# Reshaping a minibinder against SigZ

We start with a helical minibinder of 74 residues that lays its first and third helices against our target, the RNA polymerase sigma factor SigZ from Fusibacter.

Target: MNDEILYRRLLMRDQQALSAVLNQYGGLLKYIIGNTVVLTAEEIEECMSDALFLIWQRIEKYDNTKASLKSWIIMVTRSAAIDYYRKTAKHKKTVFIEEVSSTLIFQEAFDLLSIEEIIERLQMLPPPDNEIFYDRFILGENMDRIADKHEISKENAYKRITRGRLKLKEIFAKEGL

Starting binder: DDREDSFLTLRSEIEEFESYGGSPEFAEYFKEFLKEFQEELSSVPSSEEAIKLLIKFLVKFRREIREAAEKARQ

Modelled complex:
């Protein structure tokens, strides 16, 4: 189904659009959730349900002049995964708090900018930090794979994300974001 | 009204799957799956809860189809 048609059906509150999102994006949703937080297969299924409901609930906030529907679905799904992870008491670690903060910054940017515009701003970070951010937040890769790919410790990768997040916050603030 | 739309949505998803040459042994399962959904749907207090229930059943249906296909390949 064309994404424009899917968007309009979601806007019109056509409940069959929920089935269409799962048919077209269900695999992507599962991939994103599994690569954002550590969850069991059963928890991933619950999180997919949460993500789909958020897509349904928030479709009026999606701006098709600023992001593709696919990009917006990716960001909503990451938010759902982090929210699910936070709500489970067994996951109250500092890493969890940092990930929530980073996701909120990108969520606001995706509300106002296309994914292409966000990728362009990521290039303002020095290498390898620009690539680390792309891998983490655009591709949804886990931190172990990112650390391995870039031949750095997991701790170093998190430090680079923290620095890059502050730099991106400055860049988006200058643009009124 | 929203409950009827939710029921028809799940039924349409199952009927679409069956149109691709679904297995006859799943026909009784799908009837029970729809019946379970209809029974739970009758007790939800709002349109929001109906949508959440529909989503839960859509996700469950797709998982069960995937698992059945994987078992068939073993």
């Amino acid at each position: 189904m064309n994404d424009e048609i899917l968007y309009r059906r979601l806007l019109m509150r056509d409940q069959q659009a929920l089935s269409a999102v799962l048919n077209q994006y269900g695999g992507l949703l599962k991939y994103i959730i599994g690569n954002t937080v550590v969850l069991t297969a059963e928890e991933i299924e619950e999180c997919m349900s949460d993500a789909l409901f958020l897509i349904w609930q928030r479709i009026e906030k999606y701006d098709n002049t600023k992001a593709s529907l696919k990009s917006w679905i990716i960001m909503v799904t990451r938010s759902a995964a982090i929210d699910y992870y936070r709500k489970t008491a067994k996951h109250k670690k500092t890493v969890f708090i940092e990930e929530v903060s980073s996701t909120l910054i990108f969520q606001e940017a995706f509300d106002l900018l296309s994914i292409e515009e966000i990728i362009e701003r990521l290039q303002m970070l020095p290498p390898p930090d620009n690539e680390i951010f792309y891998d983490r937040f655009i591709l949804g890769e886990n931190m172990d794979r990112i650390a391995d790919k870039h031949e750095i410790s997991k701790e170093n990768a998190y430090k680079r994300i923290t620095r890059g997040r502050l730099k991106l916050k400055e860049i988006f603030a200058k643009e009124g974001l | 009204d929203d409950r009827e739309d939710s029921f028809l949505t799940l039924r349409s998803e199952i009927e679409e799957f069956e149109s691709y040459g679904g297995s006859p042994e799943f026909a009784e399962y799908f009837k029970e799956f729809l019946k379970e959904f209809q029974e739970e749907l009758s007790s939800v207090p709002s349109s929001e809860e109906a949508i959440k229930l529909l989503i839960k059943f859509l996700v469950k249906f797709r998982r069960e189809i995937r698992e059945a296909a994987e078992k068939a390949r073993q």

On the binder's third helix, I51, I55, L58 and V59 cover a largely hydrophobic target surface that includes L18, L22, L52, F53 and W56. The first helix meets the target's polar Q15, Q16 and S19.

All structures here are models, and the binding effects are estimates that no experiment has tested. Each variant is built from, and compared with, the best design so far, which we call the parent sequence.

## D5→Y and I55→F

The binder's D5 grazes target Q15, while I55 nestles among target L18, S49, L52 and F53. Making both aromatic is predicted to be strongly deleterious.

Both rings reach target W56, and Y5 hydrogen-bonds to the backbone of target R13, but binder D2 and S6 lose their hydrogen bonds to target Q15. The added bulk may displace the first helix.

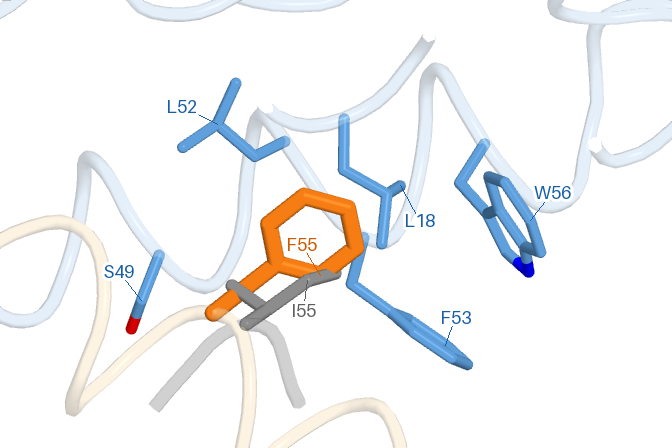
I55→F beside target L18, S49, L52, F53 and W56, with the old side chain gray, the new one orange and target residues blue. Dashes in these pictures mark polar contacts in a single prediction; the text follows the consensus of the predictions, so the two can differ.

## E13→S and K52→L

Binder E13 hydrogen-bonds to target S19, and K52 lies against target F53. This pair of changes is predicted to be highly deleterious.

The variant cannot be placed reliably on the target, so we have no contacts to explain why.

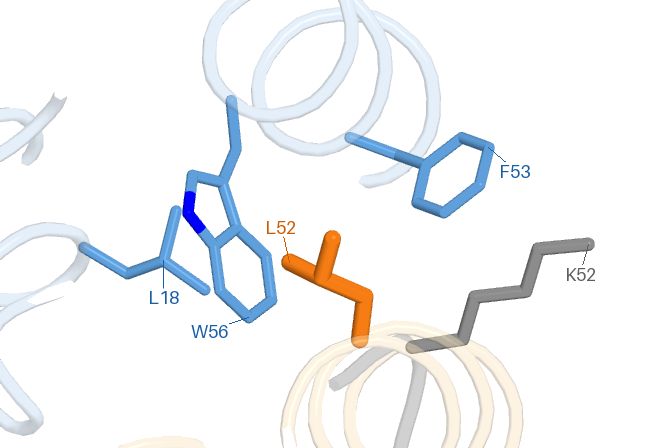
K52→L with target L18, F53 and W56.

## L58→K and R63→L

On the third helix, L58 rests against target L18 and S19, and R63 forms a salt bridge with target E45. We get a strongly deleterious prediction.

K58 still touches L18 and hydrogen-bonds to S19, while L63 touches E45 without the salt bridge. Putting a charge beside a hydrophobic patch and breaking an ion pair could each be costly.

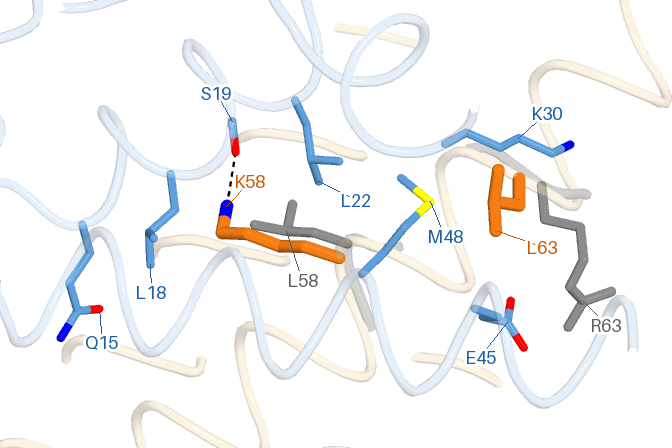
L58→K and R63→L near target L18, S19 and E45.

## E13→K and L58→Y

Now we reverse the charge of binder E13, which hydrogen-bonds to target S19, and enlarge L58, beside target L18 and S19. The predicted effect is severely deleterious.

Y58 keeps the leucine's neighbors, and K13 touches S19 without the hydrogen bond. The ring may fit poorly, though we cannot separate the two changes.

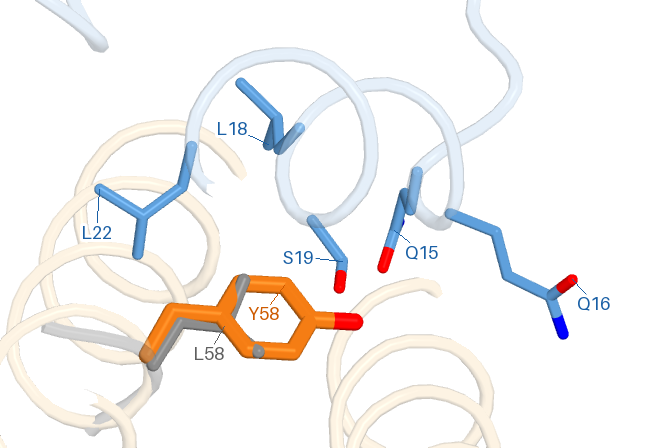
L58→Y with target L18, S19 and L22.

## D5→E and R62→W

Binder D5 only brushes target Q15. On the third helix, R62 lies along target L22 and N23, hydrogen-bonding to the latter. Together, these changes are predicted to be beneficial, and the variant becomes the parent sequence.

W62 spreads over target L22, G26, G27, K30 and M48 and hydrogen-bonds to the L22 backbone. Glycines leave a helix surface open, which probably suits a broad, flat ring. The longer E5 hydrogen-bonds to the backbone of target Q15, despite the like charge of target D14 nearby. Either change, or both, could account for the gain.

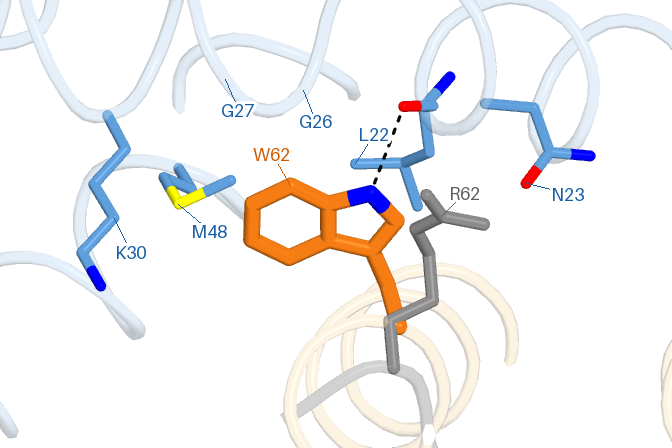
R62→W among target L22, N23, G26, G27, K30 and M48.

## T9→P and E13→N

In the first helix, T9 touches target Q16, and E13 hydrogen-bonds to target S19. Replacing them is predicted to be strongly deleterious.

P9 meets S19 instead, N13 skims target N23, and binder E5 loses its hold on target Q15. Proline lacks the backbone hydrogen that a helix needs, so distortion is a plausible cause.

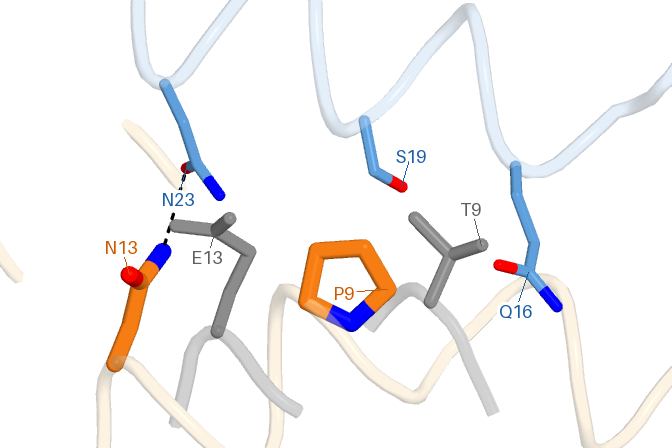
T9→P and E13→N near target Q16, S19 and N23, with the old binder overlaid on the new pose.

## P45→G and V59→T

Binder P45 sits in a loop without lasting target contact, while V59 touches target L22, E45 and M48. The prediction is highly deleterious.

No dependable binding arrangement emerges. A looser loop or a hydroxyl among hydrophobic neighbors might be responsible, but we have no contacts to check.

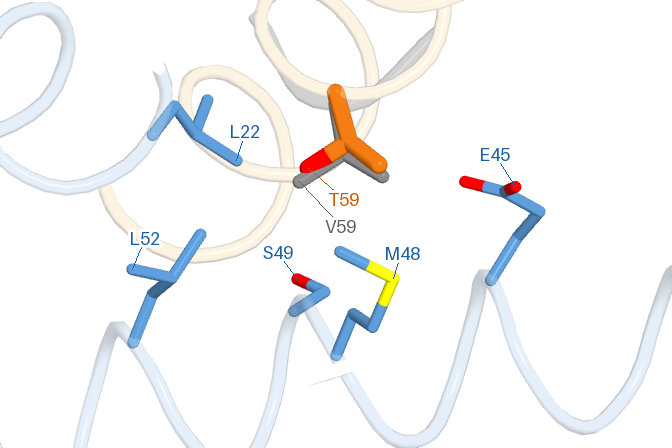
V59→T with target L22, E45, M48, S49 and L52.

## E48→L and V59→A

Here we replace binder E48, which leans on target F53, and shorten V59 where it meets target L22, E45 and M48. This variant is predicted to be severely deleterious.

Its placement is again too uncertain to interpret. Both variants that alter V59 fare badly, suggesting that valine's size and nonpolar surface matter, although each carries a second change.

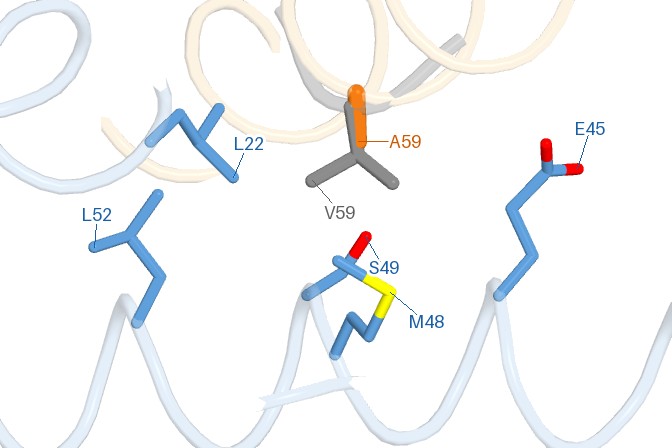
V59→A near target L22, E45 and M48, with the variant overlaid on the earlier design's pose.

## D2→T and S6→A

Near the binder's N-terminus, D2 and S6 both make backbone hydrogen bonds with target Q15, and S6 also bonds through its side chain. The predicted effect is beneficial, so both changes join the parent sequence.

T2 and A6 keep the backbone bonds and give up the serine's extra one, so contacts alone do not explain the gain. Alanine may steady the helix, or removing a negative charge may help near target D14.

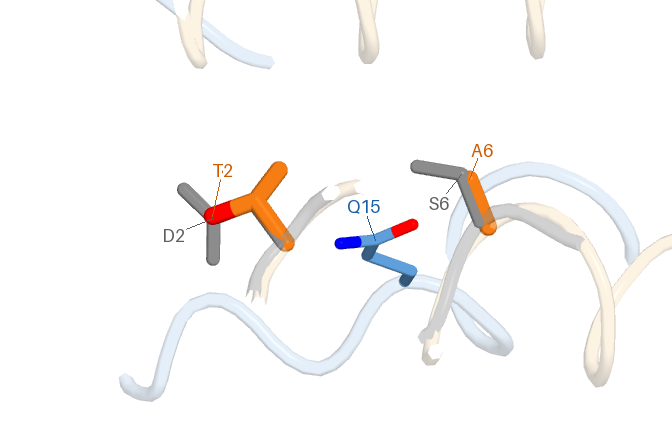
D2→T and S6→A beside target Q15.

## L54→I and I55→L

Binder L54 touches target Q15, and I55 sits among target L18, S49, L52 and F53. Swapping these isomers is predicted to be strongly deleterious.

L55 keeps the same partners, but I54 hardly reaches Q15, and binder E5 loses that residue too. Side-chain branching seems to matter here, even at constant size.

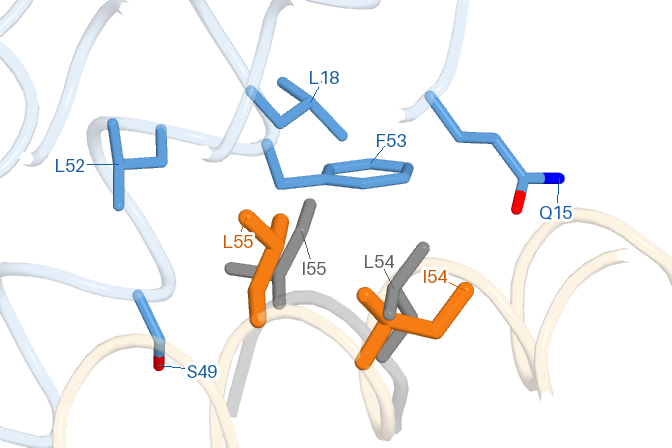
L54→I and I55→L near target Q15, L18, L52 and F53, with the old binder overlaid on the new pose.

## E13→F and R63→N

In this parent sequence, E13 hydrogen-bonds to target S19 and N23, and R63 pairs with target E45. Changing both is predicted to be neutral, and the parent sequence stays.

F13 lies against S19, while N63 hydrogen-bonds to target K30 and E45. The new contacts may offset the losses, or the old bonds may contribute little.

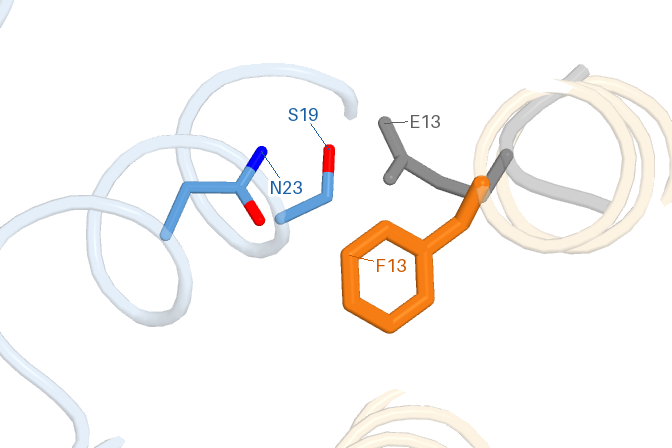
E13→F with target S19 and N23.

## E4→A and R63→N

Binder E4 has no persistent target contact, and R63 holds its salt bridge to target E45. We get an essentially neutral prediction, and neither change is kept.

A4 stays clear of the target, and N63 now only grazes target K30 and E45. The salt bridge looks dispensable, which points toward L58→K as the likelier problem in its earlier pairing with R63→L.

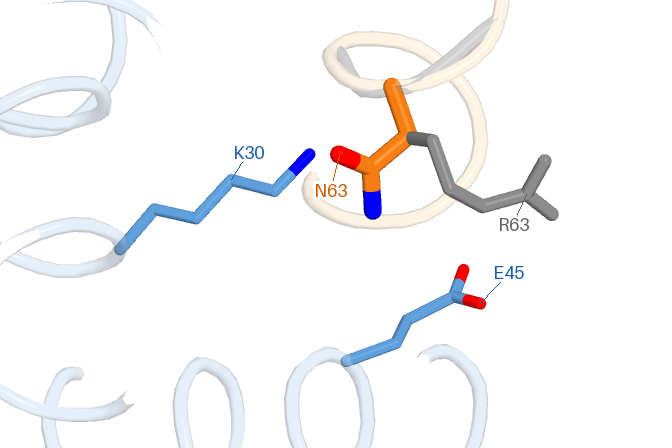
R63→N near target K30 and E45, with the old binder overlaid on the new pose.

## E13→G and I51→T

Binder E13 bonds to target S19 and N23, while I51 fits against target Q15, F53 and W56. These changes are predicted to be deleterious.

G13 scarcely meets S19. T51 keeps W56 and hydrogen-bonds to Q15 but loses F53, and binder T2 and E5 lose their bonds to Q15. Reduced hydrophobic coverage and a more flexible first helix may both contribute.

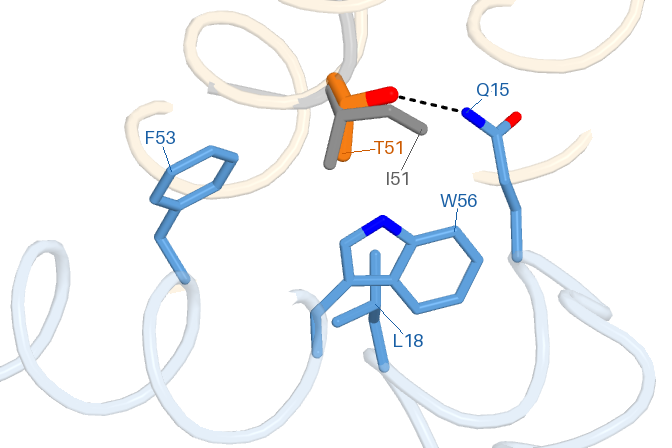
I51→T with target Q15, L18, F53 and W56.

## A6→V and L54→E

Both binder positions meet target Q15, A6 through a backbone hydrogen bond and L54 through packing. The combination is predicted to be highly deleterious.

V6 loses steady contact, E54 only brushes target Q15 and L18, and binder T2 and E5 no longer bond to Q15. This junction probably has little tolerance for extra bulk, a partly buried charge, or both.

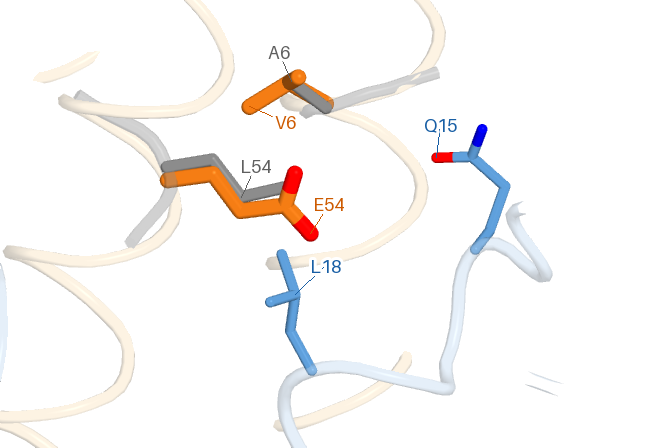
A6→V and L54→E near target Q15 and L18, with the old binder overlaid on the new pose.

## F30→M and K52→R

F30, on the binder's second helix, makes no regular target contact, while K52 lies against target F53. The predicted outcome is neutral, leaving the parent sequence in place.

M30 remains outside the interface, and R52 keeps the F53 contact, presumably because arginine offers a similarly long, positively charged side chain.

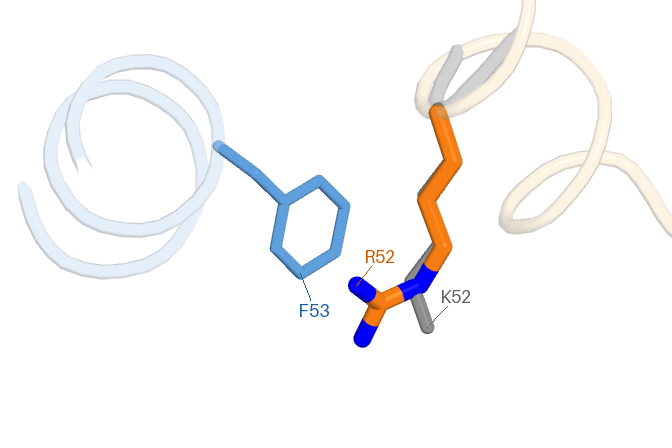
K52→R beside target F53.

## K56→L and L58→N

Binder K56 skims target S49, and L58 covers target L18 and S19. Replacing them is predicted to be strongly deleterious.

L56 remains peripheral, while N58 loses L18 and only grazes target S19 and L22. Binder L54 picks up L18 and T9 reaches target Q15, but T2 and E5 lose their bonds to Q15. Every variant that replaces L58 fares badly, so leucine's shape and hydrophobicity likely matter, though it is never changed alone.

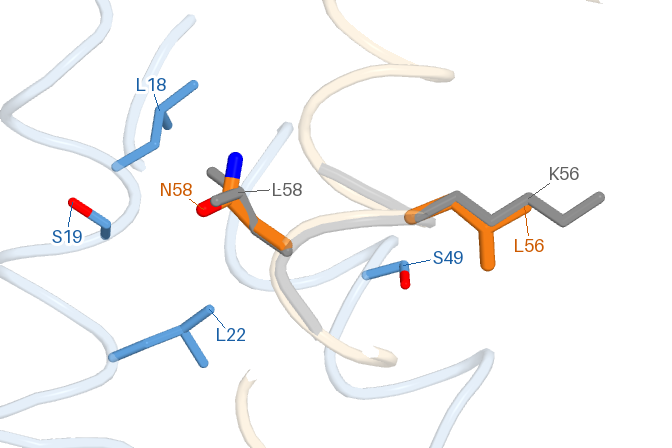
K56→L and L58→N with target L18, S19, L22 and S49.

## D2→T, D5→E, S6→A and R62→W together

The best design carries these four changes, which together are predicted to be beneficial relative to the start. Its interface is modeled with confidence.

Final binder: DTREEAFLTLRSEIEEFESYGGSPEFAEYFKEFLKEFQEELSSVPSSEEAIKLLIKFLVKFWREIREAAEKARQ

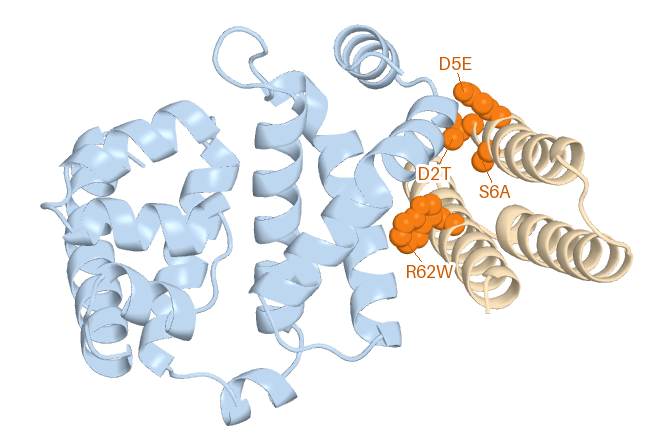
The final complex, with the target pale blue, the binder pale orange and the side chains that differ from the start as orange spheres.

So what does SigZ want from a binder? The predictions favor a closely fitted hydrophobic face on the third helix, made of I51, L54, I55, L58 and V59, extended by tryptophan at 62 over target G26 and G27. They also favor a first helix that holds target Q15 through hydrogen bonds involving the backbone, with threonine at 2, glutamate at 5 and a small alanine at 6. Because the changes come in pairs, these individual preferences are inferences.

There appears to be more freedom at the binder's edges, where phenylalanine at 13, arginine at 52 and asparagine at 63 occur in neutral variants. The predictions argue against adding polarity, charge, bulk or different branching to the central hydrophobic positions, placing proline or glycine in the first helix, and loosening the contacts around target Q15.